The target is a PqqD family protein from Actinomycetes, possibly a single domain of it.

Target sequence: MRITAEPGVHTTILDDGSLFAVSPTGKVFRANPTAAAMWTAIVESDGDADQVAEAVANRYGIPGERARSDLAMLAGTLHDAQLIRWQS

Starting antibody Fv, with the heavy (HC) and light (LC) chains each numbered sequentially: VH: EVQLQQSGPELVKPGASVKMSCKASGYIFLLYRMHWNKQSHGKSLEWIGYIIPYFGDTGYNHKFKGKATLTVDKSSSTAYMDVRTLTSEDSAVYYCGRETLSDKAYWGQGTTLTVSS VL: DVLMTQTPLSLPVSLGDQASISCRSSQTVYKFFDSPLLEWYLQKPGQSPKLLIYKASNRASGVPDRFSGSGSGTDFTLKISRVEAEDLGVYYCFQQGPDSYTFGGGTKLEIK

Computed backbone of the complex, before any changes:
Amino acid sequence: MRITAEPGVHTTILDDGSLFAVSPTGKVFRANPTAAAMWTAIVESDGDADQVAEAVANRYGIPGERARSDLAMLAGTLHDAQLIRWQS
Amino acid sequence: EVQLQQSGPELVKPGASVKMSCKASGYIFLLYRMHWNKQSHGKSLEWIGYIIPYFGDTGYNHKFKGKATLTVDKSSSTAYMDVRTLTSEDSAVYYCGRETLSDKAYWGQGTTLTVSS
Amino acid sequence: DVLMTQTPLSLPVSLGDQASISCRSSQTVYKFFDSPLLEWYLQKPGQSPKLLIYKASNRASGVPDRFSGSGSGTDFTLKISRVEAEDLGVYYCFQQGPDSYTFGGGTKLEIK
């Protein structure tokens, strides 16, 4: 199952590492540096949820269980906000 | 329409185990954590734990670790809670709930467990 | 573990009164999208809990505007501007963290 950015999302990573995002419907979101890191991994990954979690764990030097936990919390929120798609 | 349909009431003897279910429909089951909560008659809500359906990872309230076990069946979009070594203190209504950070919350209707000799 | 202390335990009111319920956490409530992951629920007798407020201050779908939530850090408040008979029940705050989730002890709203 793939996680991909929703078409029409516009994002900027700020100097402090936080994320500023505009959904396809024009809603504005701000996310802390941890959520911004997860977003970056989603956008740069060409794989399923396992591969996204692994990329986050490797890039930021955190345990795989922690990366999976953070992804699971974030993915539902991002999907509800129309920032990502969940595809098979 | 999102629905969480829980299994029916259970009447069991002390020392036994029970496995209750929560069948999800109307949304992507794998995308959201599933929580379980306990409410003894006339008491406050207590959080038991969560399961991440896609990964199978769980987190438990310290009080329920070793007492409750959370699993999922991905193919049937069903979450399960197994409660072991039952005592009268386990008599309660048990709710499943989908984690969301949005304008709607989704709870099952509750499963009443009665532990009686 | 995050502890949630909810006050008062019982809140008798007359219809039309303003009501205020407090939750205090033992540590800063987790933030995910620049908002504290703090919810308020109402449980009416014999029913499952219903969401009133999410992310500390946002009203859930279908919740009247007489309900408002506020707060940040460790201190959170639910206010009801004009209590109606349908508001009877037990109110719970609920903090959501990545690893620890906690209900407050509940506040019983009673019509005097």

All structures and changes in binding described here are computational predictions, and none has been measured experimentally.

## Candidate 1

The paired replacements HC R33->L and HC F55->W are computed to be neutral, so the starting design remains the parent sequence. In CDR-H1, leucine gives up arginine's hydrogen bonds to target S69 and its contact with M73, resting on A72 instead. In CDR-H2, tryptophan keeps phenylalanine's packing on target A49, R68 and L71 and hydrogen-bonds to D50. New bonds from HC R98 and HC S102 to target D80 may offset the losses.

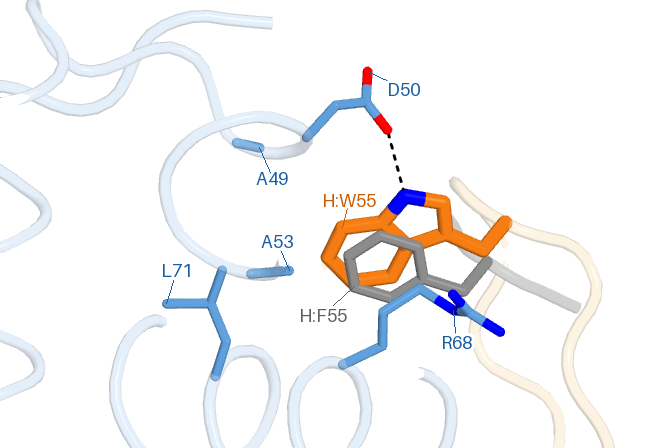
HC F55->W beside target A49, D50, R68 and L71, with the old side chain gray, the new one orange and the target blue. Each close-up shows one of several predicted models, with close polar atoms joined by dashes; the text goes by what most predictions agree on, which may be fewer bonds.

## Candidate 2

HC D57->E, in CDR-H2, is expected to reduce affinity and is not kept. Both acids form a salt bridge with target R68, but the longer glutamate also reaches target E65. Bringing like charges together may account for the penalty.

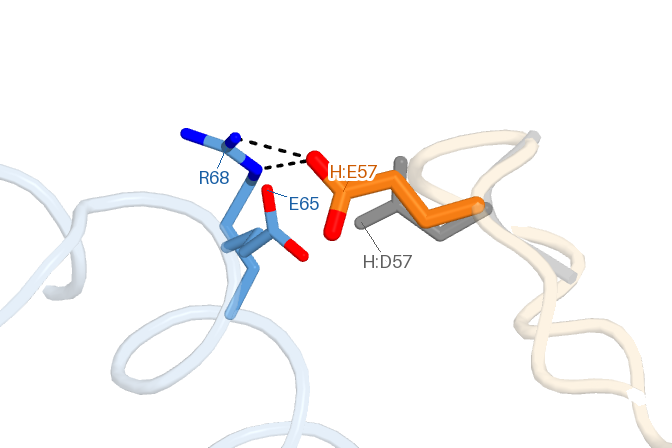
HC D57->E with target E65 and R68.

## Candidate 3

Combining HC R33->L, HC F55->Y and LC D34->W is computed to be strongly unfavorable, and the parent sequence stands. The complex cannot be modelled reliably, so the new contacts are unknown. LC D34, in CDR-L1, only grazes target R30 in the parent. A bulky tryptophan might fit poorly there, but no single replacement can be blamed.

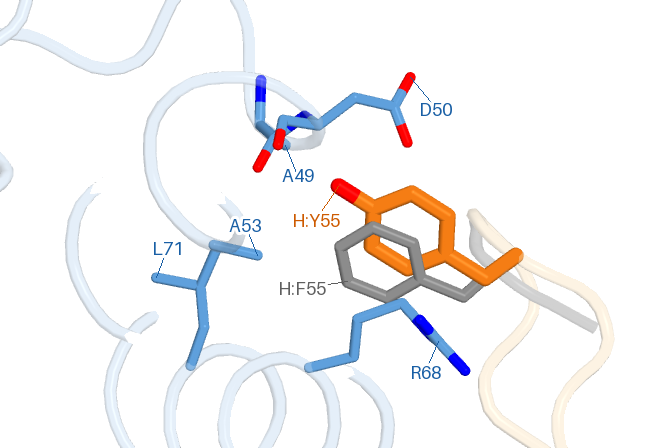
HC F55->Y, laid onto the parent's pose, near target A49, D50, R68 and L71.

## Candidate 4

With LC F33->E, expected affinity is essentially unchanged, and the parent sequence is retained. This CDR-L1 phenylalanine lies against target A31, L74 and T77, whereas glutamate contacts target F29. The contacts do not explain why losing the ring costs so little.

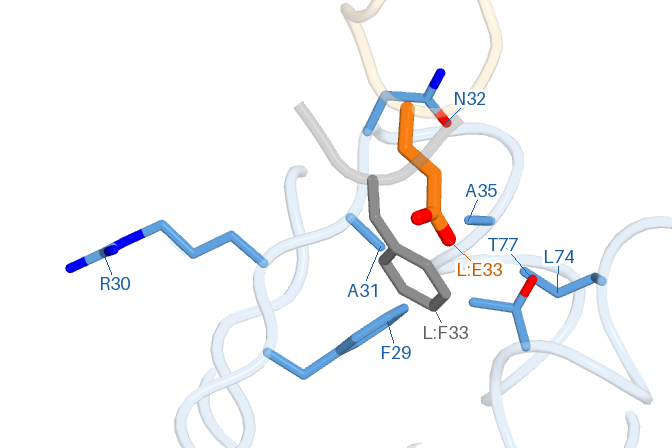
LC F33->E among target F29, A31, L74 and T77.

## Candidate 5

Together, HC R33->K and LC K31->L are expected to enhance affinity, and both enter the parent sequence. Lysine retains the hydrogen bond to target S69 and the contact with M73, trading arginine's backbone bond for packing on S69 and A72. In CDR-L1, the old lysine barely reaches target N32, and leucine finds no stable partner. Target D80 gains a salt bridge from HC R98 and a hydrogen bond from HC S102. Either replacement could be responsible for the improvement.

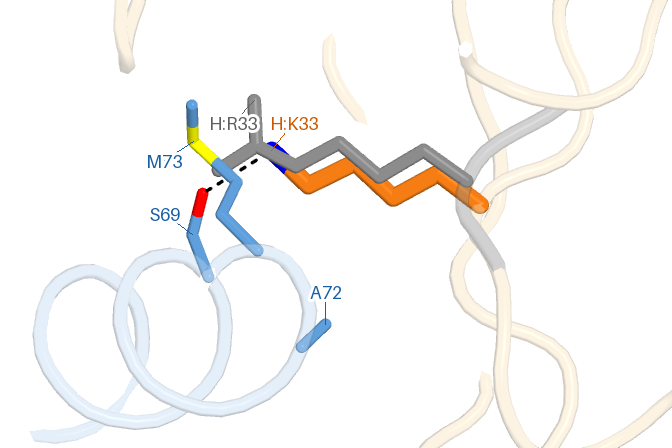
HC R33->K against target S69, A72 and M73.

## Candidate 6

HC Y54->W is computed to be unfavorable and is discarded. The CDR-H2 tyrosine packs against target M1, A49 and D50 and hydrogen-bonds to D50. Tryptophan keeps that bond but packs only on M1, suggesting that the larger ring sits less snugly.

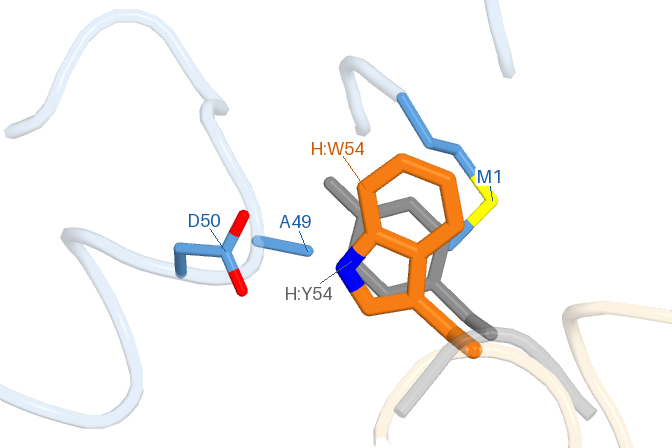
HC Y54->W with target M1, A49 and D50.

## Candidate 7

HC K33->I is expected to reduce affinity sharply, so lysine stays. Short, branched and nonpolar, isoleucine touches target A72 but loses S69 and M73. The bonds from HC R98 and HC S102 to target D80 also disappear. Leucine's neutral showing in candidate 1 comes with those bonds gained, so the cost here probably extends beyond the local contacts.

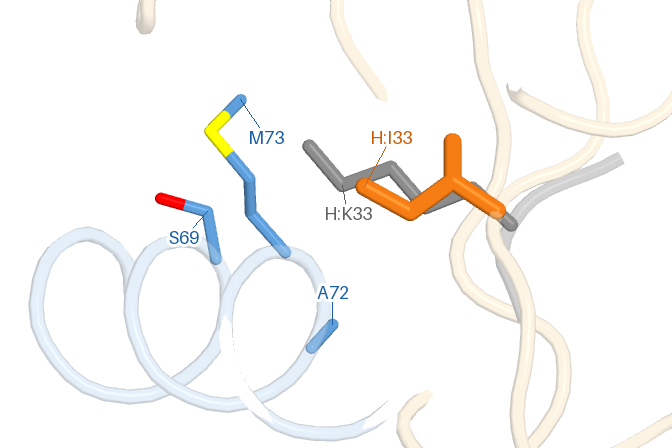
HC K33->I beside target S69, A72 and M73.

## Candidate 8

LC V29->F is computed to be favorable and joins the parent sequence. Neither residue makes lasting contact with the target, but their CDR-L1 neighbors change. LC L31 and LC F32 gain backbone hydrogen bonds to target N32, and LC L31 settles on target M73, while LC F33 leaves target A35. The ring probably acts indirectly, by shaping the loop.

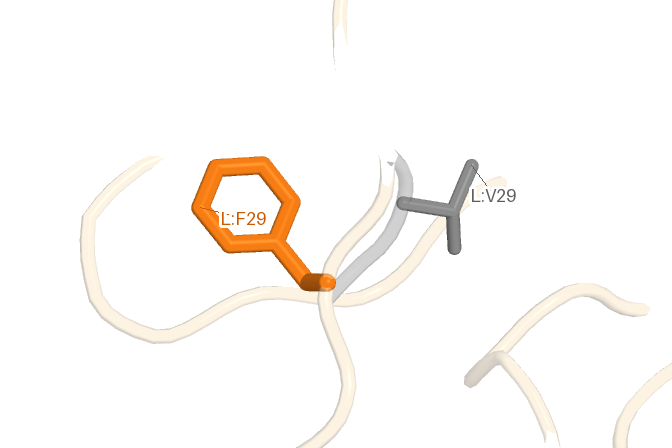
LC V29->F, with the old binder laid onto the new pose and no target residue near enough to draw.

## Candidate 9

HC L30->T, HC A105->S and LC Q96->G are jointly expected to enhance affinity, and all are carried forward. In CDR-H1, threonine exchanges leucine's packing on target M1 and W86 for a hydrogen bond to W86. The other replacements, in CDR-H3 and CDR-L3, have no steady target contact before or after. LC P98 gains a backbone hydrogen bond to target S69, perhaps because the nearby glycine frees the loop, and HC K33 leaves target A72. The individual contributions cannot be separated.

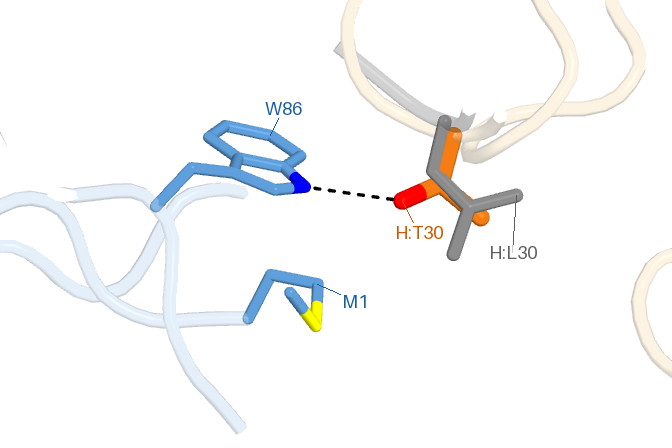
HC L30->T with target M1 and W86.

## Candidate 10

A large reduction in affinity is expected from HC L31->H, HC Y32->N and LC F32->L, and none is kept. In CDR-H1, histidine retains target W86 and gains M1 but loses leucine's contacts with A75, G76 and H79. The shorter asparagine only brushes target G76, forfeiting tyrosine's hydrogen bonds to H79 and D80. The LC leucine preserves most of phenylalanine's contacts, apart from target T34. The HC losses look more serious, although they are not tested separately.

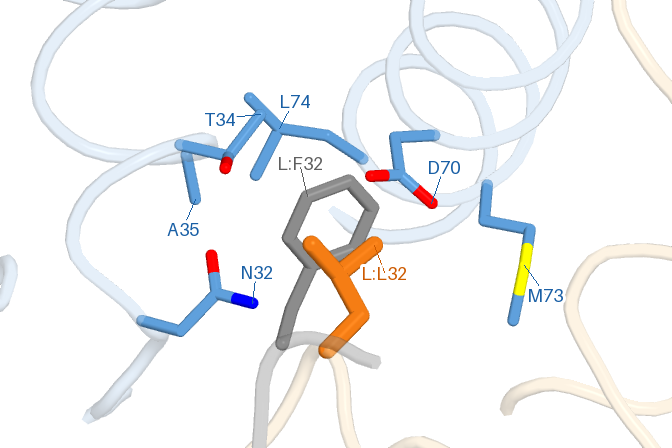
LC F32->L among target N32, T34, A35, D70, M73 and L74.

## Candidate 11

HC K33->P is computed to be unfavorable, leaving the parent sequence unchanged. Proline touches target A72 in place of S69 and M73, and the neighboring HC Y32 loses its hydrogen bond to target H79. The rigid ring lacks lysine's reach and donor group, and may also disturb CDR-H1.

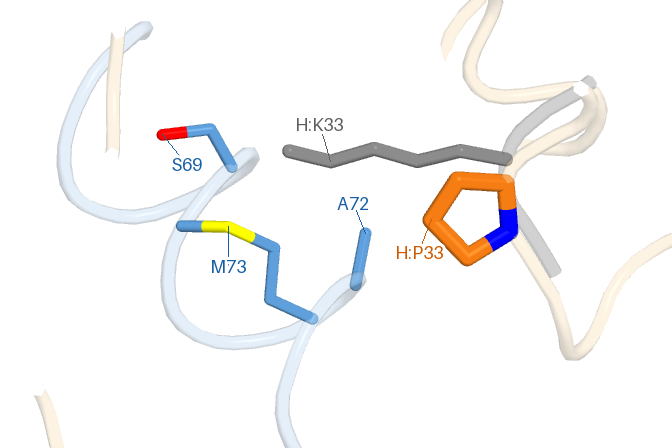
HC K33->P near target S69, A72 and M73.

## Candidate 12

The combination of HC K33->Q, LC F29->P and LC L31->E is expected to reduce affinity greatly and is set aside. Although polar, glutamine makes no bond to target S69 and rests only on A72. LC P29, like its predecessor, has no stable target contact. Glutamate keeps the backbone bond to target N32 but loses leucine's packing on D70 and M73, possibly through repulsion by D70. Any of these changes may contribute.

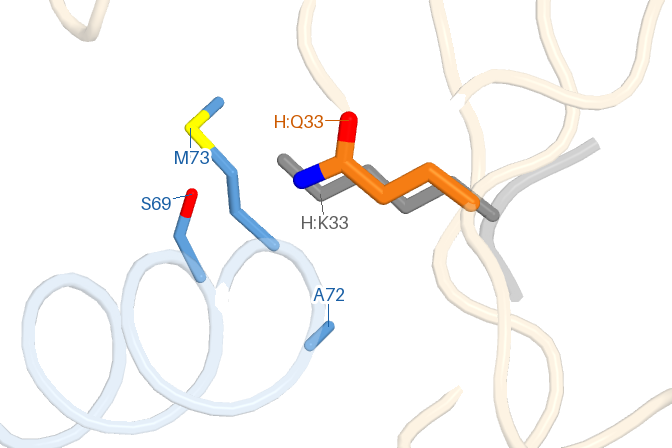
HC K33->Q beside target S69, A72 and M73.

## Candidate 13

Computed to be unfavorable, LC F32->Y does not enter the parent sequence. Tyrosine still bonds to target N32 through the backbone and packs on D70 and L74, but loses T34, A35 and M73. LC L31 also comes away from target M73. This largely nonpolar site seems to accommodate the added hydroxyl poorly.

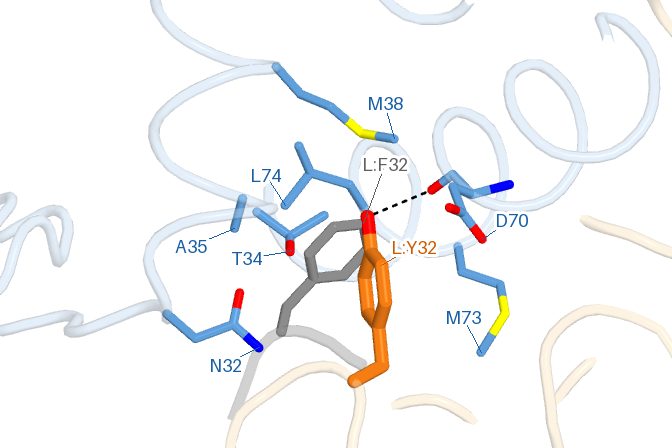
LC F32->Y among target N32, T34, A35, D70, M73 and L74.

## Candidate 14

For HC F55->P, a steep reduction in affinity is expected, and phenylalanine is retained. No dependable binding arrangement emerges. Proline removes the large ring covering target A49, D50, R68 and L71 and constrains the CDR-H2 backbone, either of which could explain the result.

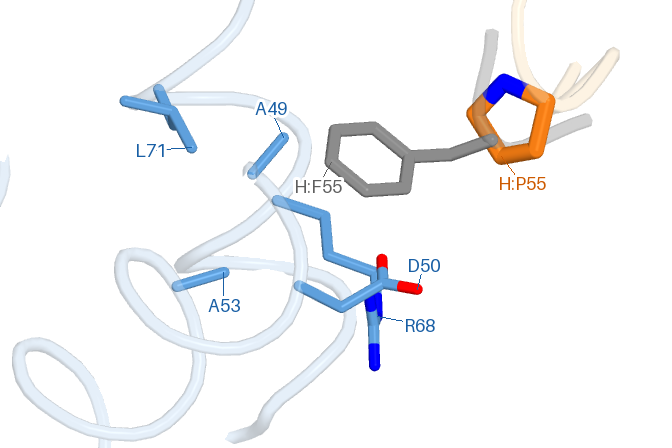
HC F55->P near target A49, D50, R68 and L71.

## Candidate 15

HC Y32->L, HC F55->H and LC D34->A are together computed to be highly unfavorable and are not adopted. The binder's placement is too uncertain to assign new contacts. Leucine cannot make tyrosine's side-chain bonds to target H79 and D80, histidine is more polar than phenylalanine, and the replaced aspartate only skims target N32. The HC changes are plausible but unproven causes.

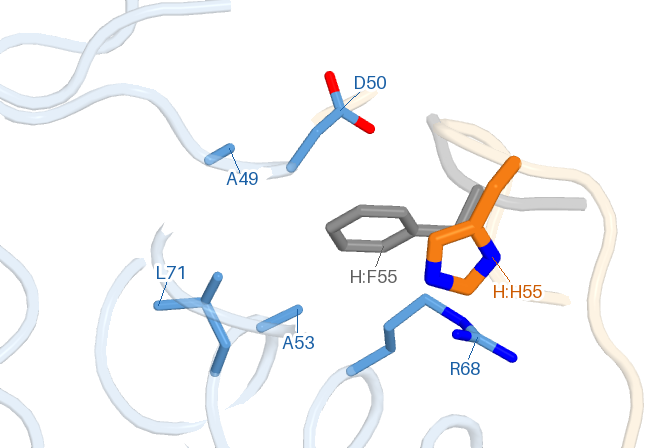
HC F55->H, laid onto the parent's pose, near target A49, D50, R68 and L71.

## What the predictions favor

The best design is candidate 9, which is expected to bind far more strongly than the starting antibody. It carries HC L30->T, HC R33->K, HC A105->S, LC V29->F, LC K31->L and LC Q96->G.

Final sequence: VH: EVQLQQSGPELVKPGASVKMSCKASGYIFTLYKMHWNKQSHGKSLEWIGYIIPYFGDTGYNHKFKGKATLTVDKSSSTAYMDVRTLTSEDSAVYYCGRETLSDKSYWGQGTTLTVSS VL: DVLMTQTPLSLPVSLGDQASISCRSSQTFYLFFDSPLLEWYLQKPGQSPKLLIYKASNRASGVPDRFSGSGSGTDFTLKISRVEAEDLGVYYCFQGGPDSYTFGGGTKLEIK

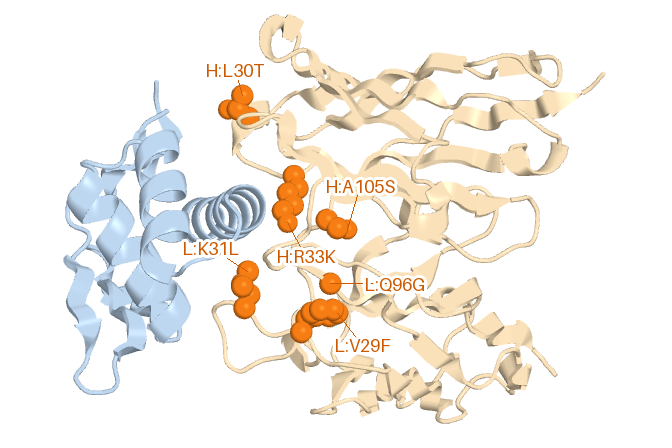
The final complex, with the target pale blue, the binder pale orange and side chains that differ from the start as orange spheres.

The modelled interface centers on the target helix that includes R68 through D80. The predictions favor a long, positively charged donor at HC 33 for target S69, and the short HC D57 for target R68. Target H79 and D80 are met by HC Y32, with HC R98 and HC S102 also bonding to D80, while HC T30 and HC L31 engage target W86.

Aromatic residues appear to need a close fit: tyrosine at HC 54, phenylalanine at HC 55 (where tryptophan is tolerated in one combination), and phenylalanine at LC 32 against target A35, M73 and L74. LC F29 seems to support that loop from outside the interface, whereas LC 33 tolerates glutamate in the starting design. The predictions argue against isoleucine or proline at HC 33, tryptophan at HC 54, proline at HC 55, a longer acid near target E65, and an added hydroxyl at LC 32.